# Fitting a nanobody to a Flavobacteriia prolyl isomerase

The starting design is a 112-residue nanobody that rests all three of its binding loops, CDR1, CDR2 and CDR3, against a peptidyl-prolyl cis-trans isomerase from Flavobacteriia. Nothing here has been made or measured: structures and binding outcomes alike are predictions.

Target: MKNSLVLILLLVMFSCVNNKPRRPIAPKPSTTIFSYTTKELKKLNKVEDDKIKVLIENDSTRTYIKSQYGFWYTYEKQVNEELATPKESDVVEIKYNIKDLKDNLIYSEQELGLLTYKVDKEDFISGLQRGIKLMKTGETITFVLPSYTAFGITGDGNKIGINTSIKSTVTLLNIK

Starting nanobody: EVQLVESGGGLVQAGGSLRLSCVASGITSSLPNMAWYRQPPGNERDWVATIVLGATSYADSVKGRFTVSRDNAKNTLYLQMNSLEPEDTATYYCWDRGKKIWGQGTLVTVSS

Modelled complex:
């Protein structure tokens, strides 16, 4: 009798999975690794922002736009048609890289592969989660991300250290 | 050609722990965009956890009990499973989300 009840519960739990894997919902990141005060964080962020501003102002070959979310961006390929941009729960497919501010490659497009991402429903890179919502299908944008819009005070546990600003060139391939 | 091989499955009592490994073979320099799925007996695959670069996400049923991590020097993805329950019984698969490659699976059986 106990085995029959467990089998019934297990069957009910899994009966709704059809066709495609479910997309994950992002958990909140841990805040316990480093104990910075709010004032210390604001100061670090301002220093980082000021360094990026100087870099951008010295780049006469591109037009950068400051977002309301704390990152800058520039179009590598812009689509002029009035097309939809990604909205909450849309599934997008992107290709992207990660570079340092000197344009040295940290992660290639080939290494990262294509990313299928459910807008506002998955954890990713917070600056790119917001930045992707600016894009039309077919556009390529380079984002300049202060660390607090990227990997913050923890890094990615691999090639990206703490308090590291990054660039990312993203192509929006489609909105599904 | 990249292949994913899971290991570390087995029989464990409820409340126990296991660590699963997924080793990538072939020419790859890292595992930046990976997930774990599980398939309970007679059912479809369910999502368990995802790691994209440094960002991790978990299904509600495993939050606080399971931890995904990776060691890129060894081309290995890990799933640490603690406080195992009979409902965690399944074949566990790693999935490379960017390259769209499944591993072959490792069976985990949790006895009551």

Numbering runs sequentially along each chain and follows no antibody scheme. In CDR2, Leu53 sits against the target's hydrophobic Ile98, Tyr107, Leu112 and Phe151, while Val52 and Ala55 meet target Phe124. CDR1 lies along a short target helix containing Glu111 and Leu112. In CDR3, Arg97 and Lys100 form salt bridges with target Glu122 and Glu93.

Each mutant is built on the best design so far, the incumbent, and compared with it.

## The CDR1 and CDR3 side of the interface

How is Ser29→Tyr + Pro32→Ile + Ser57→Ile expected to bind relative to the starting design?

Result: Binding is likely impaired. Originally Pro32 leans on target Glu111 and Leu112, Ser57 grazes target Asp123, and Ser29 has no steady partner. The mutant has no reliable modelled position, and no single mutation can be blamed.

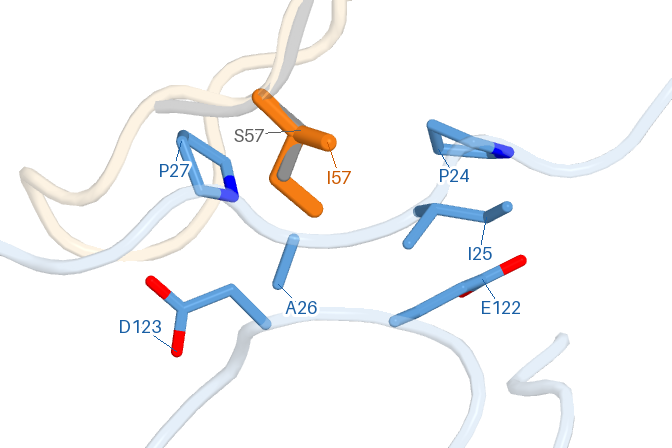
Ser57→Ile is overlaid on the earlier pose near target Glu122 and Asp123, with the old side chain gray, the new one orange and target residues blue. The close-ups each come from a single predicted structure, whose polar contacts are dashed; the text counts only contacts that most of the models share.

Would Ser30→Arg + Pro32→His + Asn33→Phe bind less well than the incumbent?

Result: Yes, it is predicted to bind less well. Ser30 had hydrogen-bonded to target Glu111, with Pro32 against the same helix and Asn33 brushing target Leu112, Leu114 and Leu115. Three larger side chains may crowd this surface, though their placement is uncertain.

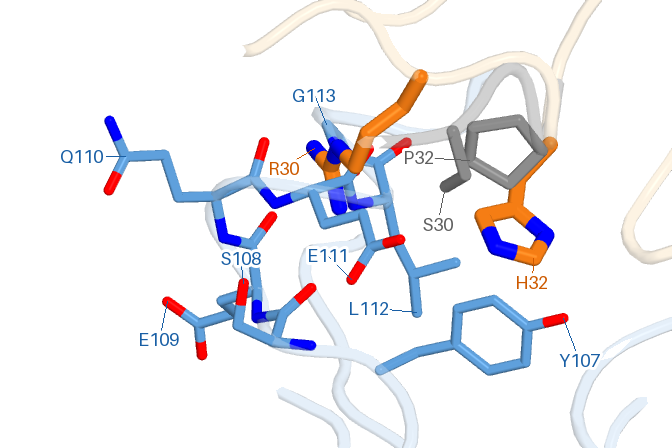
Ser30→Arg + Pro32→His is overlaid on the earlier pose beside target Tyr107, Glu111 and Leu112.

Does Ser57→Gly + Arg97→Tyr + Lys99→Pro raise binding?

Result: It doesn't; it lowers predicted binding. Arg97 had a salt bridge to target Glu122 and a hydrogen bond to the target backbone at Thr116, while the other two made only glancing contact. Tyrosine cannot keep that charge pair, a possible cause, but no dependable structure emerges.

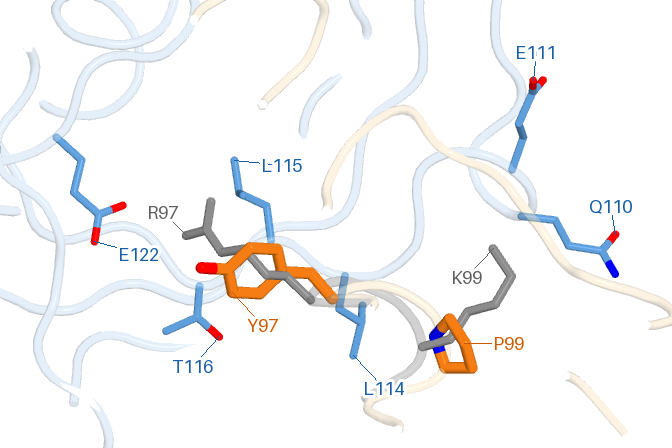
Arg97→Tyr + Lys99→Pro is overlaid on the earlier pose near target Glu111, Thr116 and Glu122.

## CDR2 and the hydrophobic patch

Is Ala55→Ile an upgrade over the incumbent?

Result: Yes, it's a predicted upgrade, and it carries forward. Alanine's methyl group reaches only target Phe124, whereas isoleucine also meets target Asp123, Ile125 and Phe151. The larger side chain probably buries more of this greasy surface.

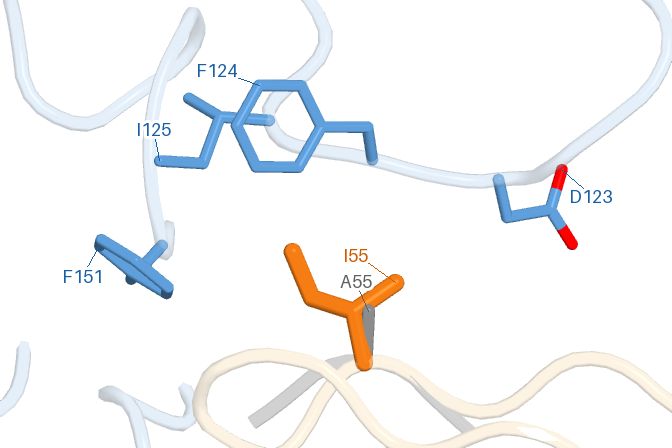
Ala55→Ile is shown with target Asp123, Phe124, Ile125 and Phe151.

What is the expected outcome of Ser30→Lys + Val52→Met?

Result: Binding is likely much impaired. In the incumbent, Ser30 just brushes target Glu111 and Val52 rests on target Phe124. Both replacements are long and flexible, but the mutant cannot be placed convincingly, so the cause stays open.

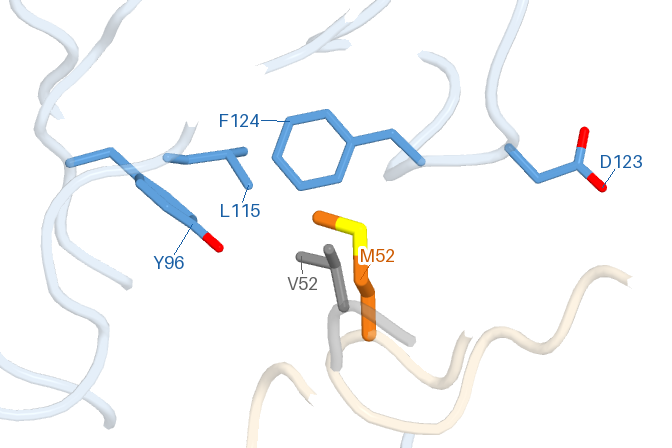
Val52→Met is shown with target Tyr96, Leu115, Asp123 and Phe124.

Would Ser29→Asp + Val52→Leu bind less well than the incumbent?

Result: No, it is predicted to bind better, and it becomes the incumbent. Position 29, previously unpartnered, gains a salt bridge to target Lys159, despite sitting near the like charge of target Glu111. Leu52 keeps valine's contact with target Phe124.

Elsewhere, Pro32 picks up target Tyr107, Ile55 leaves target Phe151, and Ser57 and Arg97 lose hydrogen bonds to the target backbone. Either mutation, or both, could be responsible for the gain.

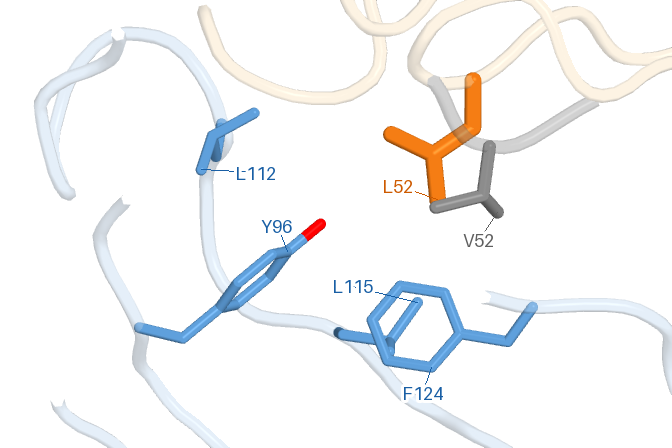
Val52→Leu is shown with target Tyr96, Leu112, Leu115 and Phe124.

Does Leu53→Ile raise binding?

Result: It doesn't; computed binding falls sharply. Isoleucine keeps target Tyr107, Leu112 and Phe151, but trades the target's hydrophobic Ile98 for its charged Asp156. The two side chains are isomers, which points to shape: branching nearer the backbone may keep isoleucine from reaching as deeply.

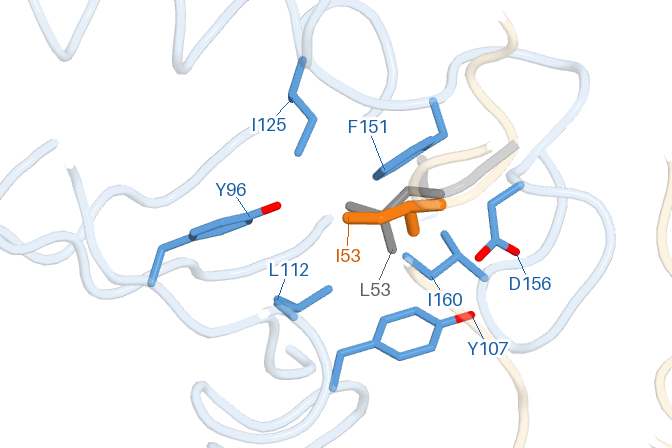
Leu53→Ile is shown with target Tyr107, Leu112, Phe151 and Asp156.

## Around the target's helix and Asp156 loop

Is Asp29→Glu + Ser30→Leu + Pro32→Thr an upgrade?

Result: No, it's a large predicted downgrade, without a trustworthy structure. Glutamate preserves the charge that paired Asp29 with target Lys159. However, leucine lacks the hydroxyl Ser30 offered target Glu111, and threonine removes the ring that lay against target Tyr107, Glu111 and Leu112. Either loss could matter.

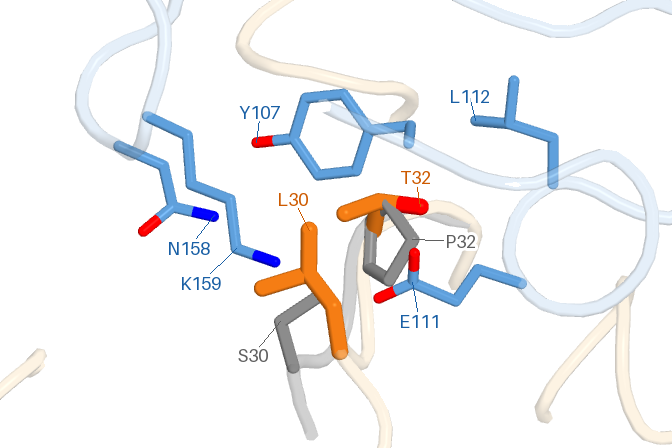
Ser30→Leu + Pro32→Thr is overlaid on the earlier pose by target Tyr107, Glu111 and Leu112.

How should Leu53→His + Gly54→Ala + Gly98→Lys compare with the incumbent?

Result: Binding is likely severely impaired, and no clear pose emerges. The glycines had only skimmed the target, Gly54 at Asp156 and Gly98 along Gln110 to Gly113. A polar histidine in Leu53's hydrophobic seat is a plausible culprit, as is the long lysine beside the helix.

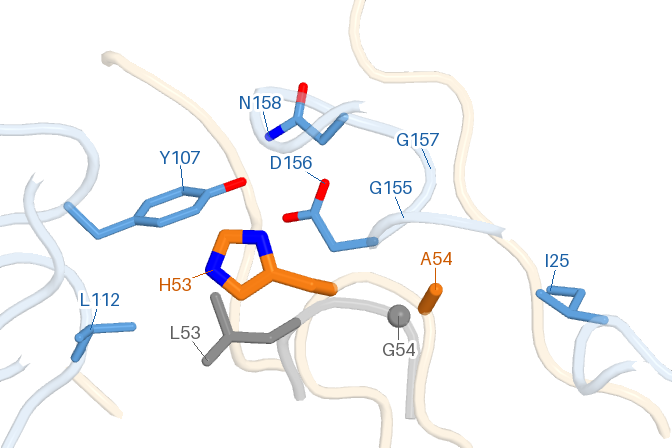
Leu53→His + Gly54→Ala is overlaid on the earlier pose near target Tyr107, Leu112 and Asp156.

Would Gly54→Ile + Gly98→Thr bind less well than the incumbent?

Result: Yes, far less well, by prediction. Branched side chains replace the glycines that graze target Asp156 and the helix. There may be too little room at one or both sites, although the modelled complex is too uncertain to show it.

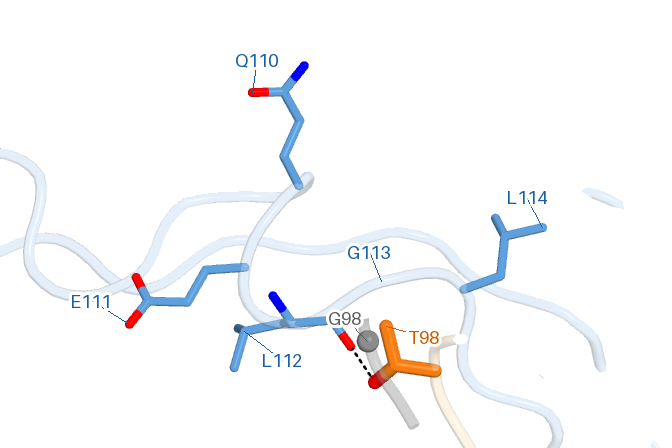
Gly98→Thr is shown with target Gln110 through Leu114.

Does Gly54→Ala + Gly98→Ala + Lys99→Arg raise binding?

Result: It does, by a large predicted margin, and all three mutations carry forward. Ala54 settles against target Asp156, which glycine hardly reached. Ala98 still only skims the helix, and Arg99, like the lysine, has no steady partner.

Meanwhile Asp29 closes onto target Glu111, Ser30 adds a backbone hydrogen bond to that residue, and the nanobody's Arg70 loses its hydrogen bond to the backbone of target Asp156. The added methyl groups may fill small gaps or stiffen the loops, but no mutation's share is isolated.

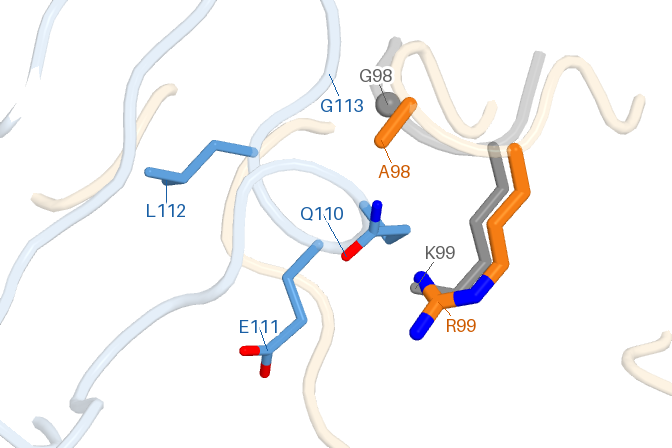
Gly98→Ala + Lys99→Arg is shown with target Gln110 through Gly113.

## CDR1 against target Tyr107 and Glu111

Is Pro32→Ile an upgrade over the incumbent?

Result: No, it's a predicted downgrade. Both side chains touch target Tyr107, Glu111 and Leu112, so the contacts don't explain the loss. Proline's ring restricts the backbone and may hold CDR1 in a suitable shape.

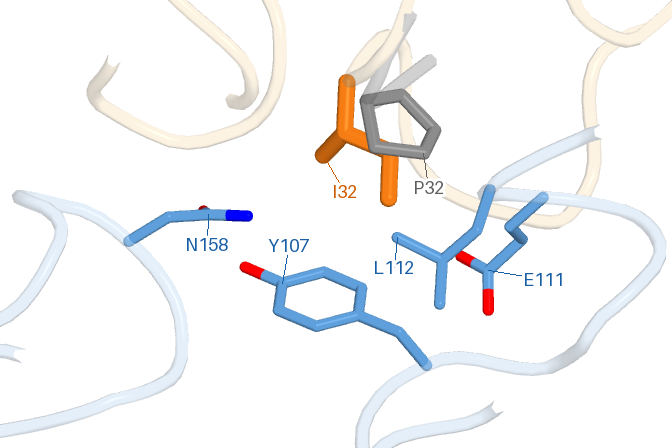
Pro32→Ile is shown near target Tyr107, Glu111 and Leu112, with the old binder overlaid on the new pose.

What is expected of Pro32→Leu + Ala98→Trp?

Result: Binding is likely greatly impaired, and the nanobody finds no settled position. Proline's fit against target Tyr107 and the helix is given up, while the largest amino acid replaces an alanine already brushing that helix. Lost rigidity and crowding could both contribute.

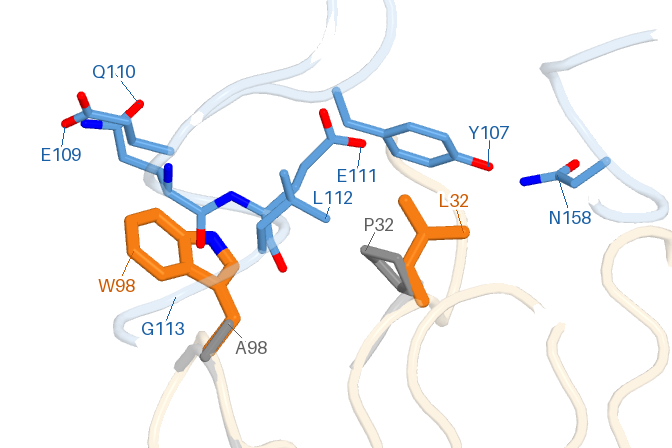
Pro32→Leu + Ala98→Trp is overlaid on the earlier pose by target Tyr107 and Glu109 through Gly113.

Would Pro32→Tyr bind less well than the incumbent?

Result: Yes, it is predicted to bind far less well. No reliable pose shows what replaces proline's contacts with target Tyr107, Glu111 and Leu112. Like isoleucine, tyrosine frees the backbone, and its extra bulk may explain the steeper fall.

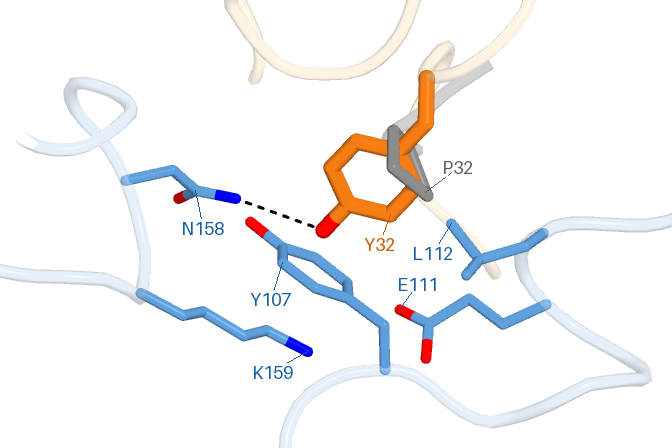
Pro32→Tyr is shown with target Tyr107, Glu111, Leu112, Asn158 and Lys159.

Does Asp29→Phe raise binding?

Result: It doesn't; modelled binding drops steeply. Phenylalanine removes the like-charge pairing with target Glu111 and lies against both it and Gln110. Ile55, Arg97 and Ala98 also gain contacts, with target Ile125, Glu122 and Gly113 respectively.

But Ser30 loses its backbone hydrogen bond to target Glu111, Pro32 leaves target Tyr107, and Asn33 loses its hydrogen bond to the backbone of target Leu112. CDR1's seating appears to matter more than the new contacts.

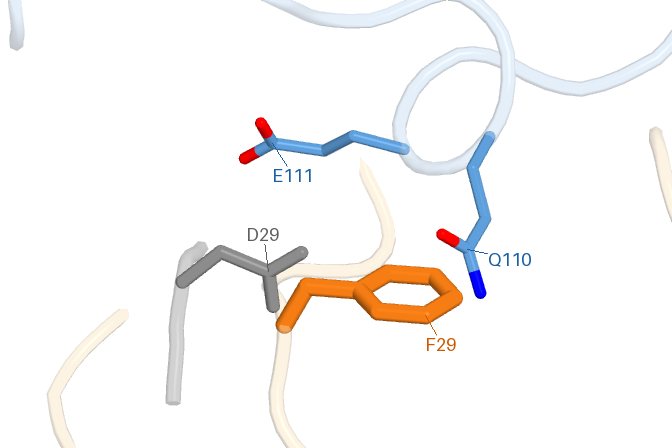
Asp29→Phe is shown with target Gln110 and Glu111.

## The whole interface

The best design carries Ser29→Asp + Val52→Leu + Gly54→Ala + Ala55→Ile + Gly98→Ala + Lys99→Arg. It is predicted to bind far better than the start, with a confidently modelled interface.

Final nanobody: EVQLVESGGGLVQAGGSLRLSCVASGITDSLPNMAWYRQPPGNERDWVATILLAITSYADSVKGRFTVSRDNAKNTLYLQMNSLEPEDTATYYCWDRARKIWGQGTLVTVSS

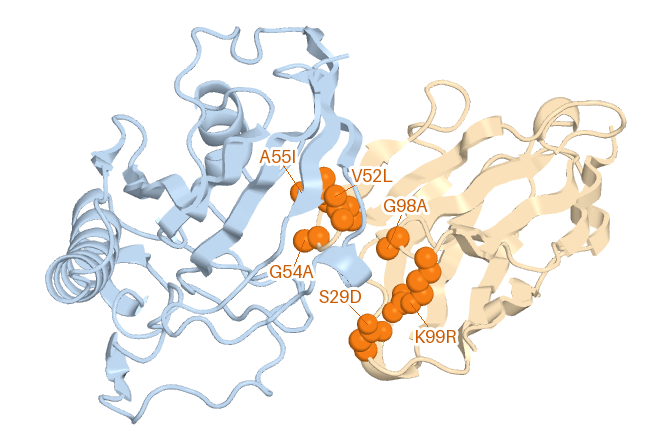
The final complex shows the target in pale blue and the binder in pale orange, with side chains that differ from the start as orange spheres.

The predictions favor an aliphatic CDR2 over the target's hydrophobic patch. Leu53 fits against target Ile98, Tyr107, Leu112 and Phe151, while Leu52 and Ile55 cover target Phe124. Of the retained mutations, only Ala55→Ile shows a benefit in isolation.

Along the helix, they favor a compact CDR1: Pro32 for packing and probably shape, Ser30 and Asn33 for hydrogen bonds, and aspartate over phenylalanine at 29, even though its salt bridge to target Lys159 is absent from the final interface. Small alanines suit binder positions 54 and 98, at least together with Arg99.

They argue against replacing Leu53 or Pro32, even with isoleucine. Side chains larger than serine at binder position 30, or larger than alanine at 54 and 98, also look best avoided, although that evidence comes entirely from combined mutations.